# Antibody edits against a strand-and-loop site on Q9YH85

How does an antibody cover a surface where aromatic rings lie right beside charged groups? Burying the rings is generally favorable, but burying a charge or a polar backbone group costs energy unless something replaces the water it loses. This site, on the protein with UniProt accession Q9YH85, presents that mixture across its strands and loops.

Target sequence: ASCIVSGYGHYLTFDGFSFDFQSSCALVLCTTIHGACERSDTFPTFTVTVTAKNEDRDTSLACVVKQVEVEVFNYYIVIHRAYKYTVMINNERLYLPLKLGQGKVNIFAFGFHIVVETDFGLKVVYDWKTFLSVTIPRSFQNLTYGLCGRYNGNPDDDLVAAGGTPRFGVTDFVQSWAKRDTFCR

Starting antibody Fv, heavy and light variable domains: VH: QVQLVQSGAEVKKPGSSVKVSCKASGYTFSSAFMSWVRQAPGQGLEWIGGIIPEFGATTYNAKFQGRVTITVDKSTTTAYMELSSLRSEDTAVYFCAREPGRNLPLGMDVWGQGTTVTVSS VL: DIQMTQSPSSLSASVGDRVTITCKASQSIDSILAWYQQKPGKAPKFLIYAASSLQSGVPDRFSGSGSGTDFTLTISSLQPEDFATYFCQQLKWNPGTFGQGTKLEIK

Predicted complex (target, then binder):
Amino acid sequence: ASCIVSGYGHYLTFDGFSFDFQSSCALVLCTTIHGACERSDTFPTFTVTVTAKNEDRDTSLACVVKQVEVEVFNYYIVIHRAYKYTVMINNERLYLPLKLGQGKVNIFAFGFHIVVETDFGLKVVYDWKTFLSVTIPRSFQNLTYGLCGRYNGNPDDDLVAAGGTPRFGVTDFVQSWAKRDTFCR
Amino acid sequence: QVQLVQSGAEVKKPGSSVKVSCKASGYTFSSAFMSWVRQAPGQGLEWIGGIIPEFGATTYNAKFQGRVTITVDKSTTTAYMELSSLRSEDTAVYFCAREPGRNLPLGMDVWGQGTTVTVSS
Amino acid sequence: DIQMTQSPSSLSASVGDRVTITCKASQSIDSILAWYQQKPGKAPKFLIYAASSLQSGVPDRFSGSGSGTDFTLTISSLQPEDFATYFCQQLKWNPGTFGQGTKLEIK
């Protein structure tokens, strides 16, 4: 299944629930690590985080994806739109293509997108501007949380806040998945 | 062996839409980027946009944003480009072209034969 | 958009000549540049990727060089089948812009 972020702060969850929200906060899209008190028992574990930026134009408000973070295995991967064809891996900037851990993680350019693939089937596709897709295999059903929802075939329960409590309303849901950042709104 | 076969020529009126098809064979359709490029008579090449079929991930030239829609049908290994609100300056030959996957060169290594679209009143 | 400027716009040459075509980008594209050959009424043919790497099946009389903003396609000994229009394309920045073309004609 795929979760999609597109222009104007549009989100489509794994289960097909869509919502709009504009925020400059770093937001957790998809994680196997749930809540402060819960341990993930899923192997492998990962977290995908998106940071957006509003671009105010005369005819429309646009929201670009400024940065995508992927934490997987022992890698902390940061993809920033200003630094095309490079990524930060554990605080070191490297040029694409990259093969990490003998193919555990592959990062490469493909059709004006950057692609992050893992050997267990996580795929992150980003166009350096407004489009971000996170794809996970069926084996992660009911094992993921974040703005992309639960991946359980039920869009009505996708609004689970960080810490595992259900939330009502998109604003509370999105804000619960914001990482700490004193500069975000 | 790798082949891209496009639909036939079209004659269209201004303001209408055209949808050109591109049937792919001889490779794993989902794993390669499919681009659309046009060439007006006596002119150079202009990239319109493209799609990664596996993800449905599209990229468009901003010049065509809002008028172009690129889609795929993975079951028939066919890509489509639809251009709406046609103008006389959209008269051109439209090509589909494949860019291979991550372990292959960046560039369009296989092209369709081209589809002539004529926009006239 | 990145502007890709080819020079010359056209040139005449004889079989056996060494021919050089240049392509200049309006900002750095690293080495993410392709070269294509197009004959009248035909689709372009892929020649060179990554500025300097020959596509499979392309004769070794073709070569490419450059990085950053300045790129060169060279044909070391022109053959009759090389009379065509040549295009560069940058593939780093959306949209993937082509140069305006260089028409290579028989003298």

Nothing here comes from experiment: both the structures and the binding effects are computed. Numbering runs sequentially along each chain, without an antibody numbering scheme.

In the starting model, heavy Phe33, Trp47, Ile52 and Thr59 gather around the target stretch from Phe110 to His113. Heavy Arg102 forms a salt bridge with target Glu117, and heavy Glu54 with target Lys123. Light Ile32 and Trp93 lie against target Tyr85 and Lys84, respectively. Each mutant is made from, and compared with, the best design so far, called the baseline.

## Heavy Asn103 to Thr

With heavy Asn103 changed to Thr, predicted binding rises. This CDR-H3 asparagine has no stable partner on the target, whereas threonine makes a backbone-to-backbone hydrogen bond with target Ala109. Neighboring heavy Arg102 also gains contact with target Phe110. Since the new bond uses main-chain atoms, the side chain probably helps by influencing the loop's shape. This mutant becomes the baseline.

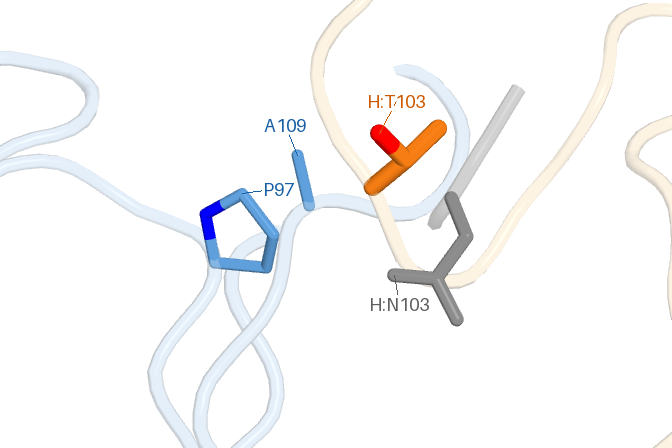
Heavy Asn103 to Thr near target Pro97 and Ala109, with the old binder overlaid on the new pose, the old side chain gray, the new one orange and target residues blue. Dashes in these pictures mark polar contacts in a single prediction; the discussion ignores those that don't recur across predictions.

## Heavy Arg102 to Ser and light Lys92 to Trp

Introducing heavy Ser102 and light Trp92 sharply decreases predicted affinity. In the baseline, heavy Arg102 lies against target Phe108 and Phe110, bonds to the Ala109 backbone and pairs with Glu117. Light Lys92, in CDR-L3, contacts target Lys84. The mutant cannot be placed reliably on the target. Losing arginine's reach and charge is a plausible cause, but the tryptophan may also contribute. Neither edit is kept.

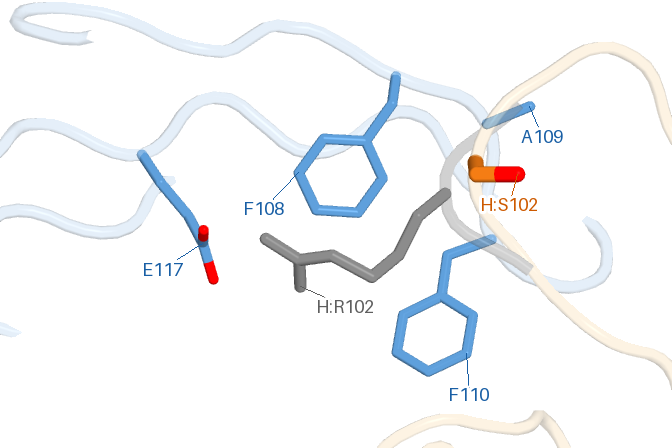
Heavy Arg102 to Ser, with target Phe108, Ala109, Phe110 and Glu117.

## Heavy Phe55 to Leu, heavy Ala57 to Phe and light Lys92 to Tyr

With heavy Leu55, heavy Phe57 and light Tyr92 together, affinity is expected to increase. In CDR-H2, heavy Phe55 covers target Val115, Lys123 and Val125, while leucine retains only Lys123. Heavy position 57 trades alanine's contact with target His113 for a ring spanning Val125, Phe131 and Ser133. Light Tyr92 stays against target Lys84 and adds Tyr85, to which the backbone hydrogen bond shifts.

Both new rings plausibly bury more nonpolar surface, although no edit can be credited alone. All three enter the baseline.

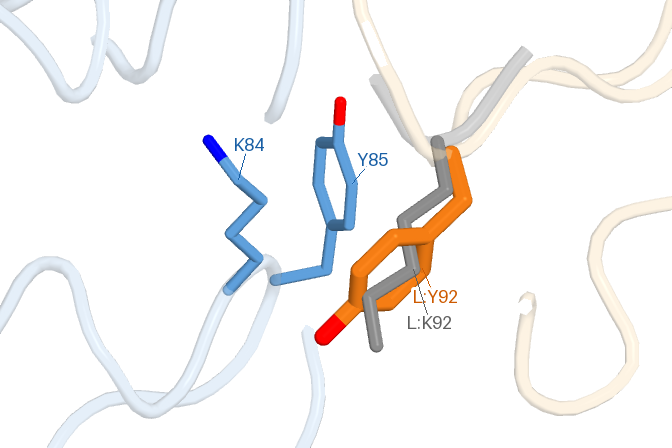
Light Lys92 to Tyr beside target Lys84 and Tyr85.

## Heavy Thr103 to Met

Computed binding stays about level when heavy Thr103 becomes Met. The main-chain bond to target Ala109 survives, as suits a contact that needs no side-chain atoms. Elsewhere, light Asp30 gains a hydrogen bond to target Tyr95, and heavy Phe57 loses target Ser133. The baseline keeps threonine.

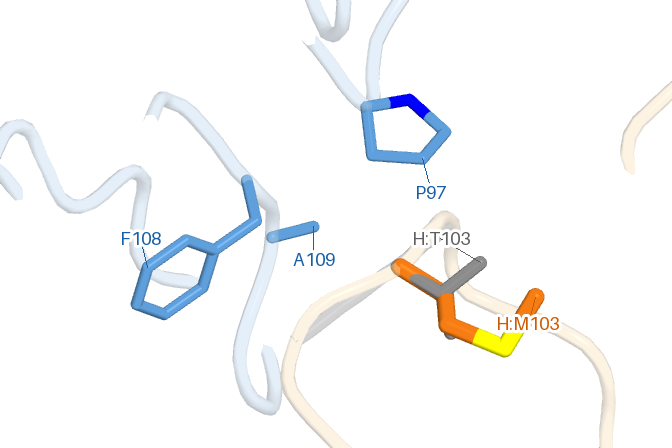
Heavy Thr103 to Met, with target Pro97, Phe108 and Ala109.

## Heavy Leu55 to Phe, light Leu91 to Asp and light Tyr92 to Lys

Introducing heavy Phe55, light Asp91 and light Lys92 greatly lowers modelled affinity. In the baseline, heavy Leu55 meets target Lys123, light Tyr92 covers target Lys84 and Tyr85, and light Leu91 grazes target Tyr85 and Phe112. No trustworthy complex emerges for the mutant. A carboxylate near those rings could be costly to bury, but its effect cannot be separated from the two reversions. The baseline stands.

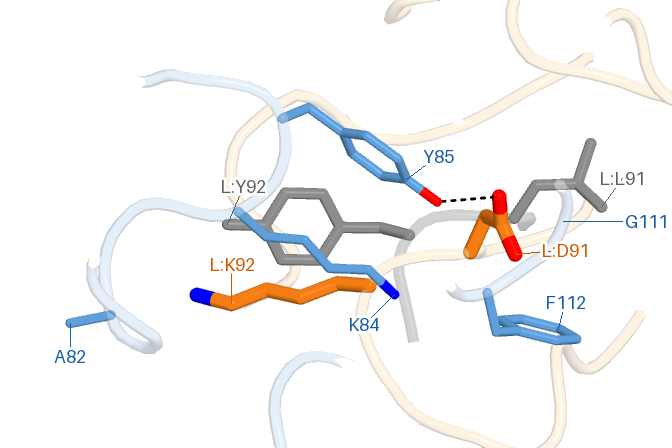
Light Leu91 to Asp and Tyr92 to Lys near target Lys84, Tyr85 and Phe112.

## Heavy Thr59 to Ser

If heavy Thr59 becomes Ser, affinity is expected to stay roughly the same. This CDR-H2 threonine rests against target Phe112, while serine only brushes Phe112 and His113. Heavy Pro105 also loses contact with target Ala109. Threonine's methyl group appears dispensable, but removing it offers no clear gain, so threonine stays.

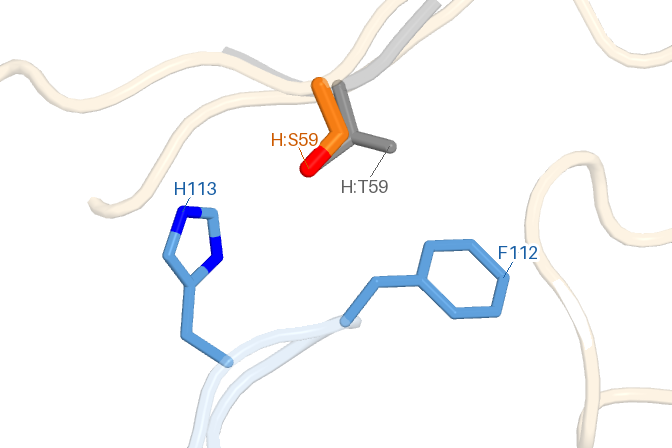
Heavy Thr59 to Ser beside target Phe112 and His113.

## Heavy Thr59 to Gly

Predicted binding drops steeply when heavy Thr59 becomes Gly. Glycine has no side chain to set against target Phe112, and the model finds no dependable binding arrangement. Because serine is tolerated with very little contact, lost packing is unlikely to be the whole explanation. Glycine's flexibility may unsettle the local backbone. The edit is discarded.

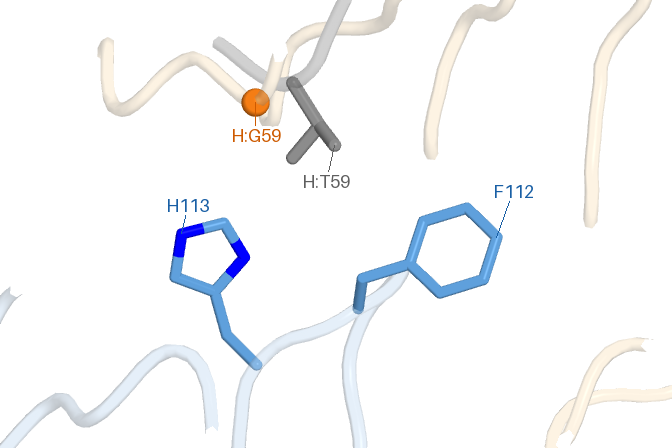
Heavy Thr59 to Gly, with target Phe112 and His113.

## Heavy Leu55 to Phe, light Tyr92 to Lys and light Asn94 to Trp

Introducing heavy Phe55, light Lys92 and light Trp94 strongly decreases computed affinity. The reversions alter the residues facing target Lys123 and Tyr85, while tryptophan replaces an asparagine already against target Phe112. The large indole might crowd that loop, but the mutant's placement is too uncertain to show this or to divide the blame. None of these edits carries forward.

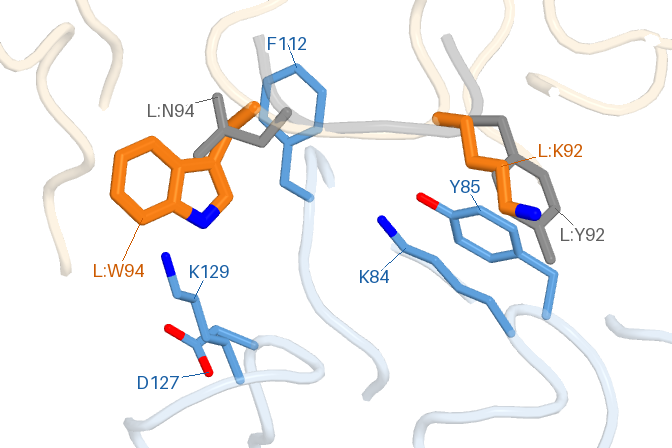
Light Tyr92 to Lys and Asn94 to Trp near target Lys84, Tyr85 and Phe112.

## Heavy Thr59 to Asn

With heavy Thr59 changed to Asn, affinity is expected to increase slightly. Asparagine preserves the packing against target Phe112 and adds hydrogen bonds to that residue's backbone and to target His113. Its amide can both donate and accept, and seems to reach polar partners that threonine misses in the baseline. The edit is kept.

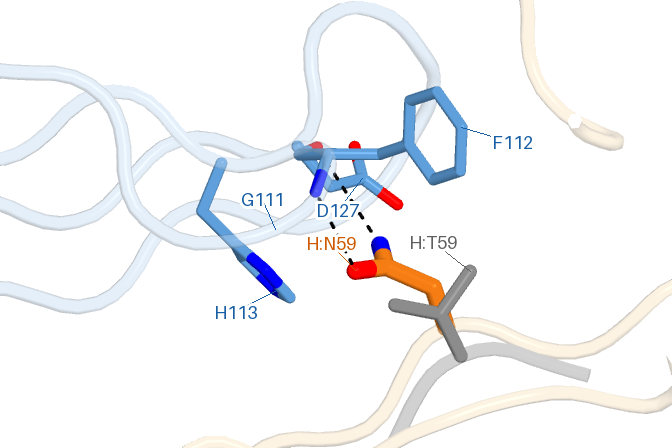
Heavy Thr59 to Asn among target Gly111, Phe112, His113 and Asp127.

## Heavy Ala32 to His

Modelled binding holds about level with heavy Ala32 changed to His. Either residue at this CDR-H1 position only skims target Phe110. The salt bridge between heavy Glu54 and target Lys123 disappears without an evident net penalty, suggesting that it contributes little. Alanine remains in the baseline.

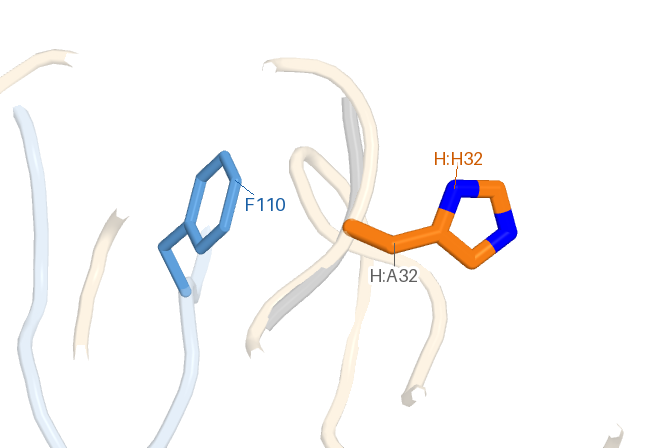
Heavy Ala32 to His near target Phe110.

## Heavy Ala32 to Tyr

Introducing Tyr in place of heavy Ala32 slightly increases predicted affinity. Tyrosine, like alanine, makes only marginal contact with target Phe110, so the contacts do not explain the gain. This mutant becomes the baseline.

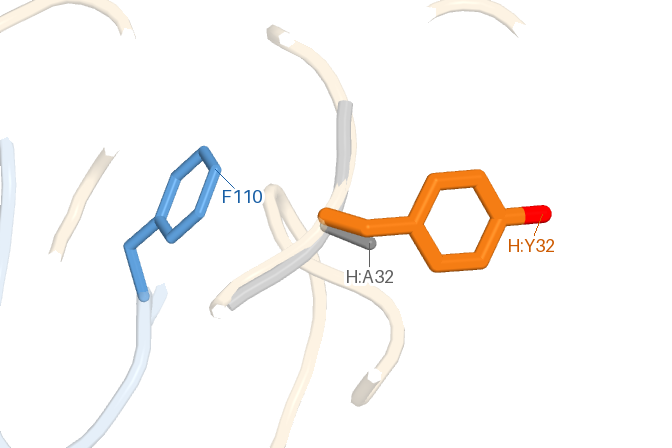
Heavy Ala32 to Tyr near target Phe110.

## Heavy Leu104 to Tyr and heavy Pro105 to Val

With heavy Tyr104 and Val105 in CDR-H3, affinity is expected to fall sharply. Heavy Leu104 sits against target Tyr85 and Leu96, whereas tyrosine meets Pro97 instead. Heavy Pro105 contacts target Tyr85 and Ala109, whereas valine finds no lasting partner.

Heavy Leu106 picks up target Tyr85, but the disturbance reaches CDR-H2. Heavy Phe57 loses target Val125, heavy Asn59 exchanges its hold on target Phe112 for packing against His113, and heavy Glu54 approaches the similarly charged target Glu117. Added bulk and the loss of proline's constraint may together shift how the antibody sits. Both edits are dropped.

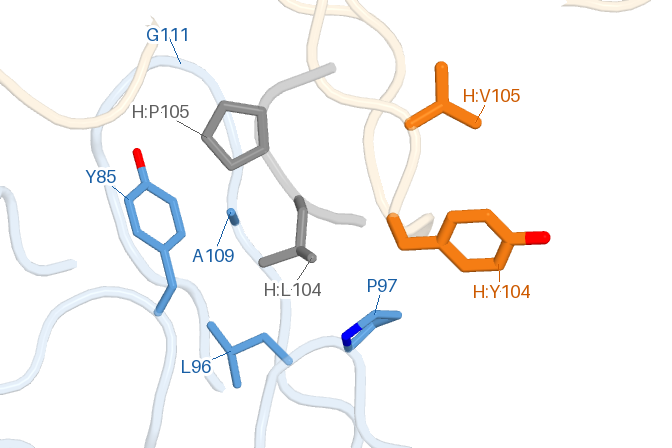
Heavy Leu104 to Tyr and Pro105 to Val near target Tyr85, Leu96, Pro97 and Ala109.

## Heavy Leu55 to Asp

Predicted binding drops when heavy Leu55 becomes Asp. Leucine lies against target Lys123, and aspartate forms a salt bridge with it instead. Heavy Pro53 gains contact with target Phe110, and light Asp30 bonds to target Tyr95, yet these additions do not compensate. Lysine has a long hydrocarbon stem, and covering it with leucine or phenylalanine may be worth more than an ion pair that must compete with water. Leucine stays.

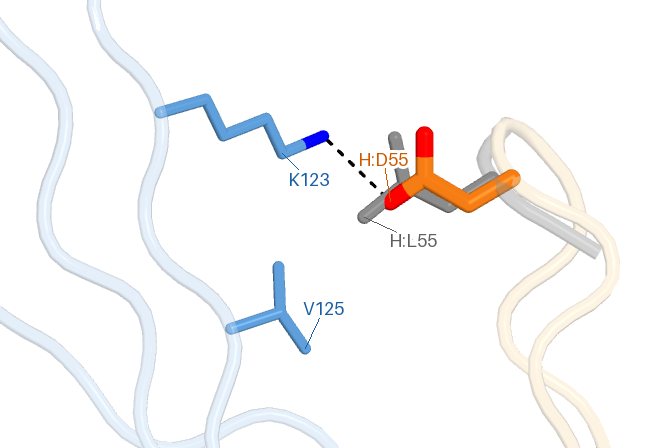
Heavy Leu55 to Asp beside target Lys123 and Val125.

## Heavy Tyr32 to Leu, heavy Asn59 to Tyr and light Gly96 to Leu

Introducing heavy Leu32, heavy Tyr59 and light Leu96 greatly decreases computed affinity. In the baseline, heavy Asn59 hydrogen-bonds to target Phe112 and His113, while heavy Tyr32 and light Gly96 just reach target Phe110 and Phe112, respectively. The mutant yields no credible bound structure. Larger side chains around target Phe112 could crowd it while removing the amide's bonds, though the individual effects are unresolved. The baseline is unchanged.

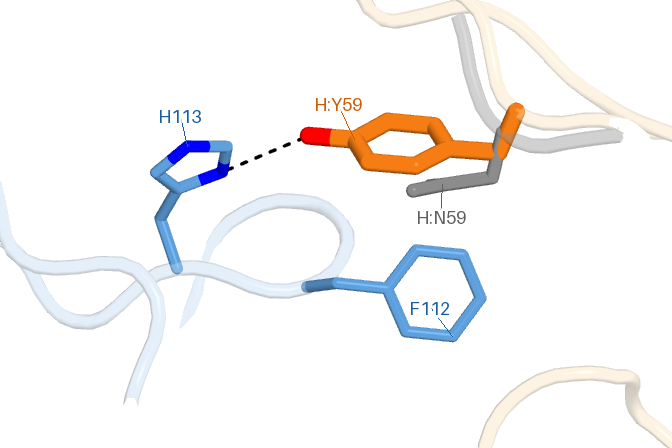
Heavy Asn59 to Tyr near target Phe112 and His113, with the old binder overlaid on the new pose.

## What the predictions favor

The best design carries heavy Ala32 to Tyr, Phe55 to Leu, Ala57 to Phe, Thr59 to Asn and Asn103 to Thr, plus light Lys92 to Tyr. Its predicted binding is far better than that of the start, and its interface is modelled with confidence.

Final sequence: VH: QVQLVQSGAEVKKPGSSVKVSCKASGYTFSSYFMSWVRQAPGQGLEWIGGIIPELGFTNYNAKFQGRVTITVDKSTTTAYMELSSLRSEDTAVYFCAREPGRTLPLGMDVWGQGTTVTVSS VL: DIQMTQSPSSLSASVGDRVTITCKASQSIDSILAWYQQKPGKAPKFLIYAASSLQSGVPDRFSGSGSGTDFTLTISSLQPEDFATYFCQQLYWNPGTFGQGTKLEIK

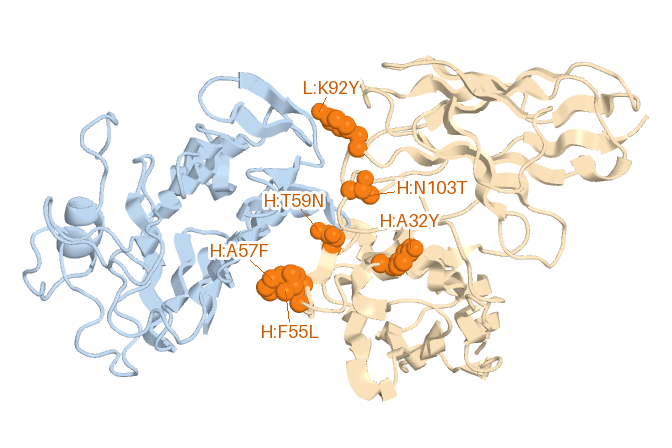
The whole final complex, with the target pale blue, the binder pale orange and side chains that differ from the start as orange spheres.

The predictions favor nonpolar coverage supported by well-placed polar bonds. In CDR-H3, that means heavy Arg102 spanning target Phe108, Phe110 and Glu117, a residue such as Thr or Met at heavy 103 that permits backbone pairing with target Ala109, and heavy Leu104 and Pro105 against target Tyr85. Nonpolar heavy Leu55 on target Lys123, a ring at heavy 57 over target Val125 and Phe131, and light Tyr92 on target Lys84 and Tyr85 are favored as a set. Beside target Phe112, heavy 59 suits a compact polar side chain, with Asn slightly ahead.

The predictions argue against glycine at heavy 59 and aspartate at heavy 55, even though the latter makes a salt bridge. Less certainly, because the edits come in groups, they also discourage shortening heavy Arg102, replacing the heavy Leu104 and Pro105 pair, and adding bulk or negative charge around target Phe112.